The target is an HTH merR-type domain-containing protein from Legionella.

Target sequence: MSDKKTGTMECEQLFSLSLQEISHSFGVTRETIIEIVQEGIVTVSRNESNEWLFDDEALRRIRTVIRLNQDLGVNLAGAGLVLDLLAEIDQLRGLLYSQKL

Starting nanobody, numbered sequentially along its chain: QVQLVESGGGLVQPGGSLRLSCAASGFSAEGYYVLKMGWFRQAPGQGLEAVAAISTSTGSTYYADSVKGRFTISRDNSKNTLYLQMNSLRAEDTAVYYCAALALPPGPSDRVLRYWGQGTLVTVSS

The predicted pose of the binder on its target:
């Protein structure tokens, strides 16, 4: 990003985590994170070296998947469904607030 | 009760040096896990620009092209204090510098949170 007028995008990329950083931070294998991405649970971007970068939303979803898997034994397909349902609940709650307020 | 407090800003002539510090307090005591810390800046009339970042888990550092070779980010792991050594300062480095942290809160929350300091002004002017 050479133009500071779009600095928000540069901030998101610079503050994003790599595959290795997520693996170390969350205490899971790189292969586990790769499976989560391959299941379509998260969307990733790539840096100039074509390496995956994970933004805040991806990190949140990965953390949730890992907890569902480790704590409740939910497989990846089930975890994806849970995340989709949680997103829908958030949407409905947003509509409810705008209707009442 | 977590907070980030920057210090070390001021007025300096072109070619000079400054060292910024960011004291991160309350994170460990409140059970937060800090994933990454960084420095951002905002010049008058411009958007927020990422300057440098450091991963707490791998130690990897990242720098904006505009500061590579002049700025060095570092972290004191024992005190959770972030530093930015700024050398060969230029007028275009004039900005408010913010410390930021990406952290996981304690407990069952799935949130990934960004924390920001109040900023410290750096003015590079003759």

All structures and binding effects described here are predictions from computer-generated interfaces, and none has been measured.

## Leu102 to Val

Predicted binding deteriorates sharply after substitution of Leu102 to Val in the binder's CDR3. Leucine rests against the target's Phe15, whereas the variant cannot be placed on the target with confidence. Valine is also hydrophobic, but it is shorter and may not reach the aromatic ring. The starting design remains the running best.

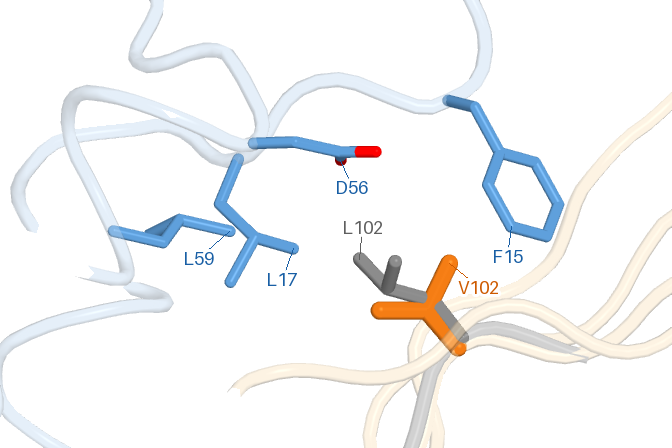
Leu102 to Val, overlaid on the earlier pose, with the old side chain in gray, the new one in orange and target residues Phe15, Leu17, Asp56 and Leu59 in blue. The close-ups each come from a single predicted structure, whose polar contacts are dashed; only those that persist from model to model count as bonds in the text.

## Arg114 to Asp

Carrying Arg114 to Asp in CDR3, the binder is expected to bind far less readily. Arginine forms salt bridges with the target's Glu12 and Asp56 and lies against its Phe15. The candidate has no reliable modelled complex, plausibly because aspartate gives up that reach and brings a negative charge to an acidic patch.

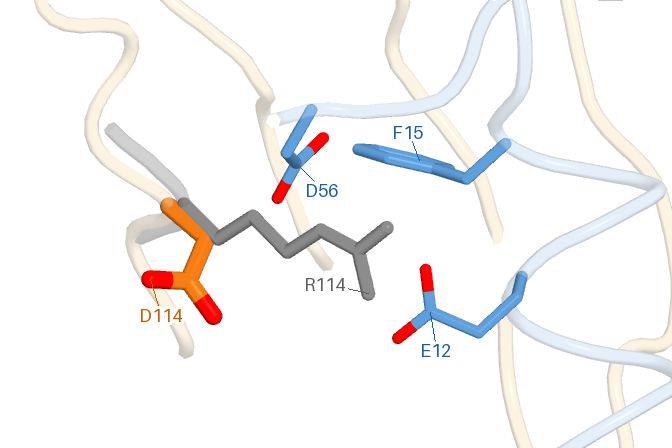
Arg114 to Asp, overlaid on the earlier pose, with target residues Glu12, Phe15 and Asp56.

## Ser109 to Glu

The modelled grip of the Ser109 to Glu variant loosens. In the running best, this CDR3 serine makes a backbone hydrogen bond with the target's Arg63. Glutamate could in principle keep such a bond, and its placement is uncertain, so the contacts leave the loss unexplained.

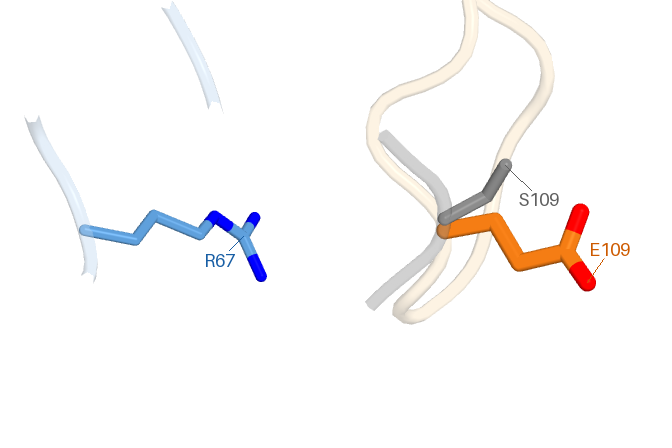
Ser109 to Glu, shown with the target's Arg67.

## Tyr33 to Phe

With Tyr33 to Phe introduced in CDR1, predicted affinity falls. Tyrosine sits against the target's Ser25, and no dependable arrangement emerges for the variant. Since only the hydroxyl is removed, the result suggests that a polar group on the ring is useful here.

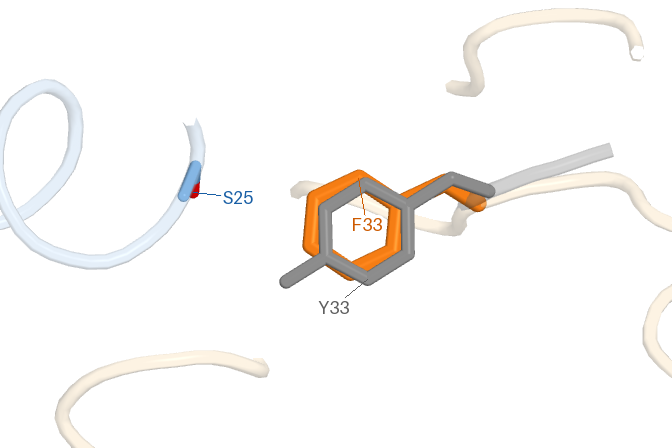
Tyr33 to Phe, shown with the target's Ser25.

## Leu104 to Gly

Computed binding deteriorates after Leu104 to Gly in CDR3. Leucine leans on the target's Arg63, whose long side chain offers a nonpolar surface as well as a charge. The candidate's binding mode is unresolved, but glycine presumably forfeits this packing and may make the loop more flexible.

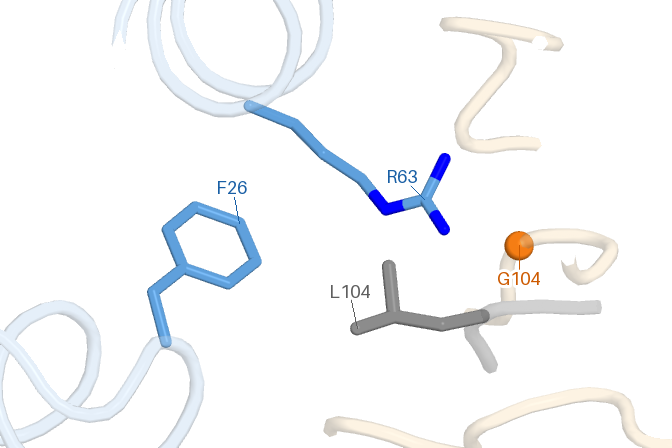
Leu104 to Gly, with target residues Phe26 and Arg63.

## Lys36 to Tyr

With Lys36 to Tyr in CDR1, the binder is predicted to engage the target much less readily. Lysine runs alongside the target's Phe15 and Leu17, donates a hydrogen bond to the Ser16 backbone and pairs with Glu21. No convincing complex is obtained with tyrosine, whose bulky, neutral ring probably cannot replace a slender chain with a charged tip.

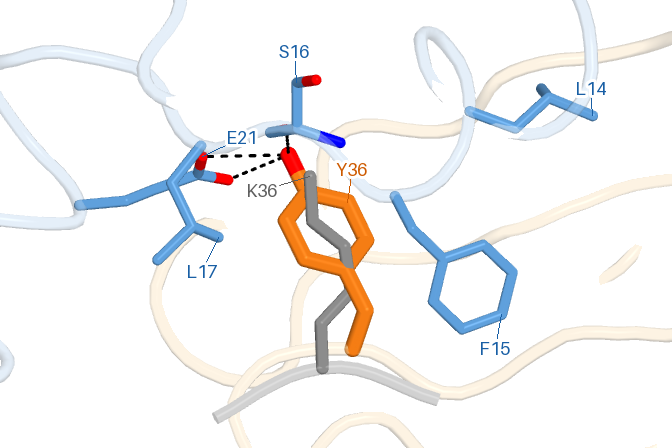
Lys36 to Tyr, with target residues Leu14, Phe15, Ser16, Leu17 and Glu21.

## Leu35 to Ile

The predicted hold of the Leu35 to Ile variant loosens greatly. This CDR1 leucine contacts the target's Leu17, while its isomer leaves the binder's orientation in doubt. Size and hydrophobicity are essentially unchanged, which points to shape: branching next to the backbone may fit this position poorly.

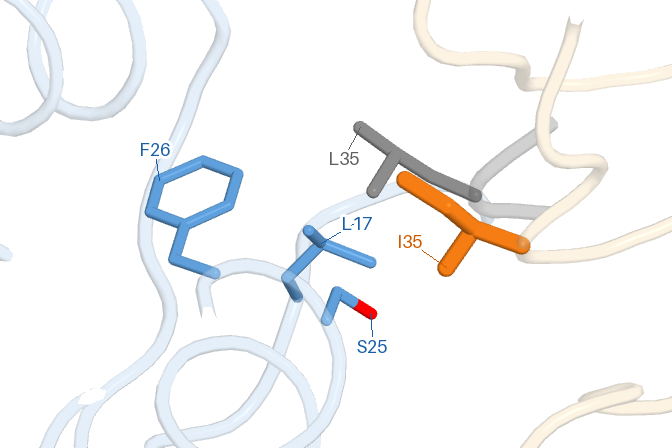
Leu35 to Ile, with target residues Leu17, Ser25 and Phe26.

## Thr58 to Asn

Once Thr58 to Asn is introduced in CDR2, computed affinity falls steeply. Threonine packs against the target's Glu21 and His24, and the variant's contacts cannot be assigned reliably. Although these target residues are polar, the position may need nonpolar surface, which threonine's methyl group supplies and an amide does not.

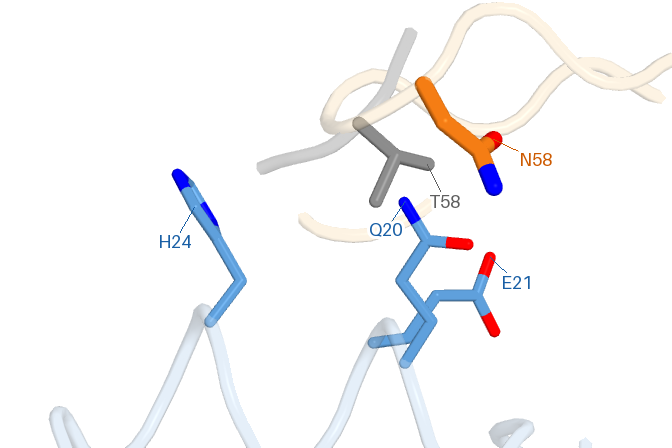
Thr58 to Asn, with target residues Gln20, Glu21 and His24.

## Leu104 to Ile

Predicted binding improves greatly after Leu104 to Ile. Like leucine, isoleucine lies against the target's Arg63, and the differences appear elsewhere. The binder's Asp110 gains packing and a backbone hydrogen bond with that arginine. Its framework residue Trp116 now meets the target's Phe15, while its Lys36 loses contact with that ring.

One interpretation is that isoleucine preserves the packing that glycine lacks, while its different branching seats CDR3 more favorably. This candidate becomes the running best.

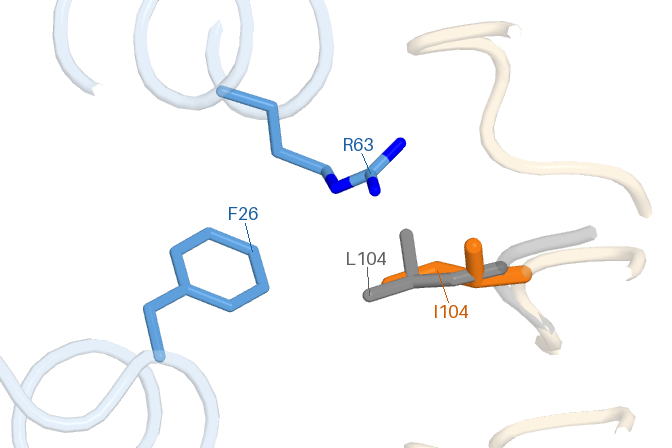
Leu104 to Ile, with target residues Phe26 and Arg63.

## Ser60 to Asp

Given Ser60 to Asp in CDR2, the binder is expected to bind about as before. Serine only grazes the target's Glu21. Aspartate puts a like charge near it, and the binder's Ala50 gains contact with the target's Cys11. Any repulsion appears to be mild or offset, and the substitution is not carried forward.

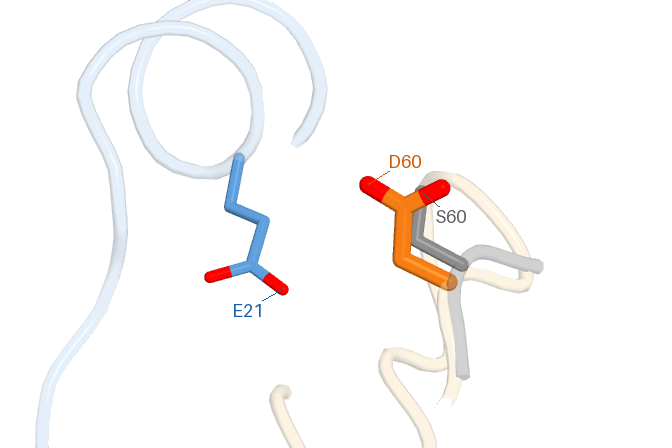
Ser60 to Asp, shown with the target's Glu21.

## Asp110 to His

The computed grip of the Asp110 to His variant loosens markedly. In the running best, this CDR3 aspartate nestles against the target's Arg63, Thr64 and Arg67, forming salt bridges with the arginines, a hydrogen bond with Thr64 and a backbone hydrogen bond with Arg63. Histidine retains only packing against Arg67, and the binder's Ser109 also loses its backbone bond to Arg63. A compact negative group seems far better suited to this basic patch than a largely neutral ring.

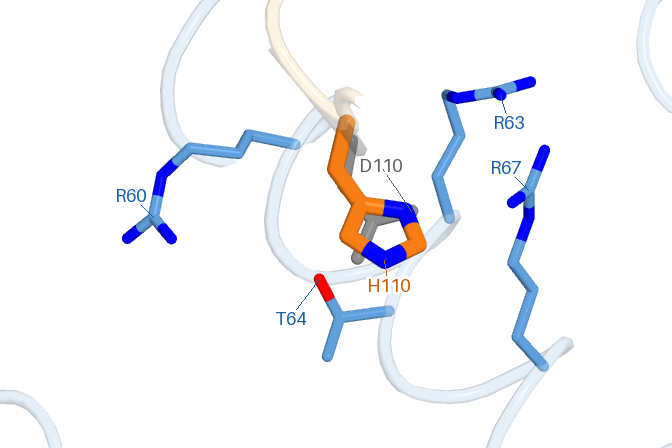
Asp110 to His, with target residues Arg60, Arg63, Thr64 and Arg67.

## Arg114 to Trp

With Arg114 to Trp introduced, modelled affinity drops sharply. The candidate yields no trustworthy bound structure. Tryptophan could conceivably cover the target's Phe15, but it cannot reproduce arginine's salt bridges to Glu12 and Asp56. Together with the aspartate candidate, this suggests that the position needs positive charge and that bulk alone is insufficient.

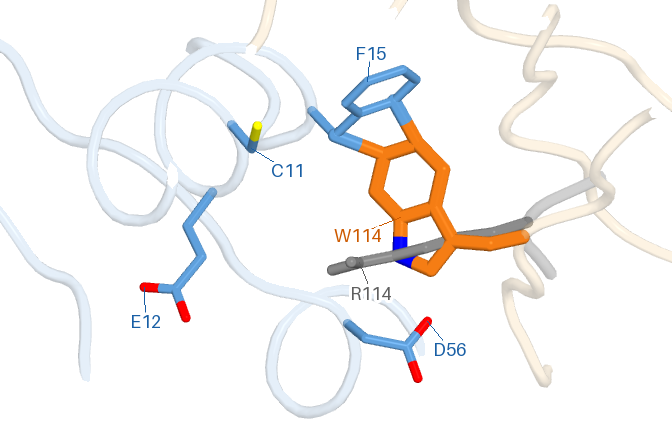
Arg114 to Trp, with target residues Cys11, Glu12, Phe15 and Asp56.

## Asp110 to Gly

Predicted binding deteriorates severely after Asp110 to Gly. Glycine removes the carboxylate that engages the target's Arg63, Thor64 and Arg67, and the docking becomes uncertain. Because both a larger and a smaller replacement fare badly, loss of aspartate's interactions is a likelier common cause than crowding.

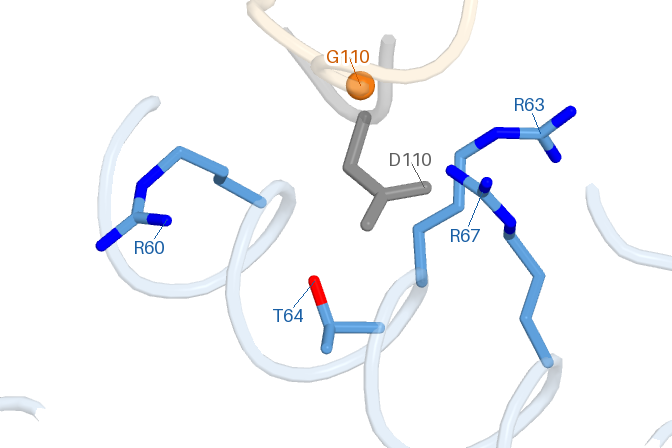
Asp110 to Gly, with target residues Arg60, Arg63, Thor64 and Arg67.

## Ser55 to Ala

Bearing Ser55 to Ala in CDR2, the binder is predicted to bind more readily. Alanine keeps serine's packing against the target's Glu21 but gives up the hydrogen bond, and the binder's Lys36 loses its salt bridge to the same glutamate. These losses do not explain the gain, although a partly buried hydroxyl may cost more to strip of water than its bond repays. The candidate, which also carries Ile104, becomes the running best.

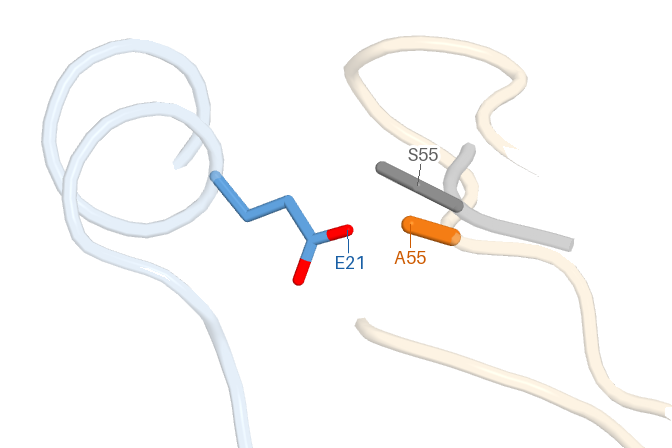
Ser55 to Ala, shown with the target's Glu21.

## Thr58 to Ile

The modelled grip of the Thr58 to Ile variant tightens. Isoleucine maintains contact with the target's Glu21 and His24 and extends to Gln20. Nearby, the binder's Ser60 gains a hydrogen bond to the target's Glu21, while its Ser57 loses one to the target's Ser25. A larger nonpolar side chain probably covers the carbon-rich parts of these helical residues better, consistent with the loss seen for asparagine. The substitution joins Ala55 and Ile104 in the running best.

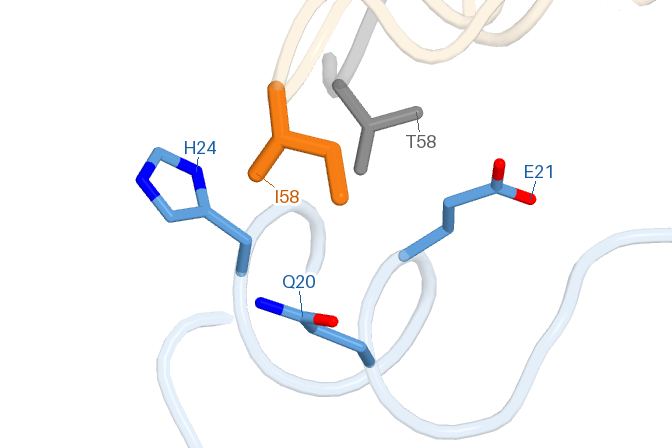
Thr58 to Ile, with target residues Gln20, Glu21 and His24.

## Leu35 to Val

With Leu35 to Val introduced, predicted affinity falls. Valine still touches the target's Leu17, and the binder's Arg111 gains contact with the target's Arg60, so the contacts offer no clear cause. Valine does share isoleucine's branching next to the backbone, supporting the inference that this site prefers leucine's shape. The running best keeps Leu35.

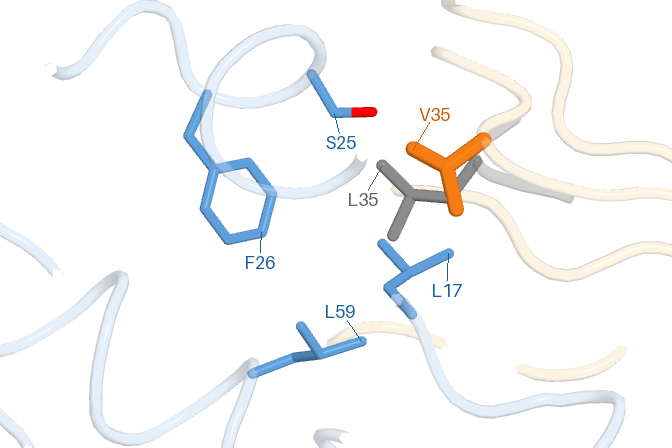
Leu35 to Val, with target residues Leu17, Ser25, Phe26 and Leu59.

## What the predictions favor

The best candidate overall combines Ser55 to Ala, Thr58 to Ile and Leu104 to Ile, and its predicted binding is far better than that of the starting design.

Final sequence: QVQLVESGGGLVQPGGSLRLSCAASGFSAEGYYVLKMGWFRQAPGQGLEAVAAIATSIGSTYYADSVKGRFTISRDNSKNTLYLQMNSLRAEDTAVYYCAALAIPPGPSDRVLRYWGQGTLVTVSS

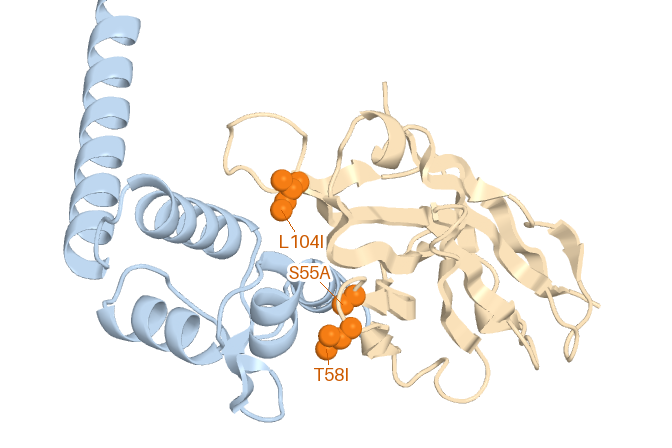
The final complex, with the target in pale blue, the binder in pale orange and the side chains that differ from the start as orange spheres.

The predictions favor a binder that covers the target's Leu14, Phe15 and Leu17 with closely fitting hydrophobic groups. The binder's Leu35 and Leu102 serve this purpose alongside its framework residues Phe40 and Trp116. Lysine is preferred to tyrosine at binder position 36, where it hydrogen bonds to the target's backbone, and tyrosine to phenylalanine at position 33, which also bonds to the backbone in the final model.

Around this hydrophobic patch, the models favor complementary charges: the binder's Arg114 against the target's Glu12 and Asp56, and its Asp110 against the target's Arg63, Thor64 and Arg67. Polar target residues do not always call for polar partners, however. Of the side chains compared, the predictions prefer isoleucine at binder position 104 against the target's Arg63, alanine at 55 against Glu21, and isoleucine at 58 across Gln20, Glu21 and His24.

The same predictions argue against removing the binder's charges at 36, 110 or 114, shortening its side chains at 102 or 104, and placing asparagine at 58 or glutamate at 109. Even conservative exchanges need care, since isoleucine is strongly favored over leucine at position 104, yet both it and valine are disfavored at 35.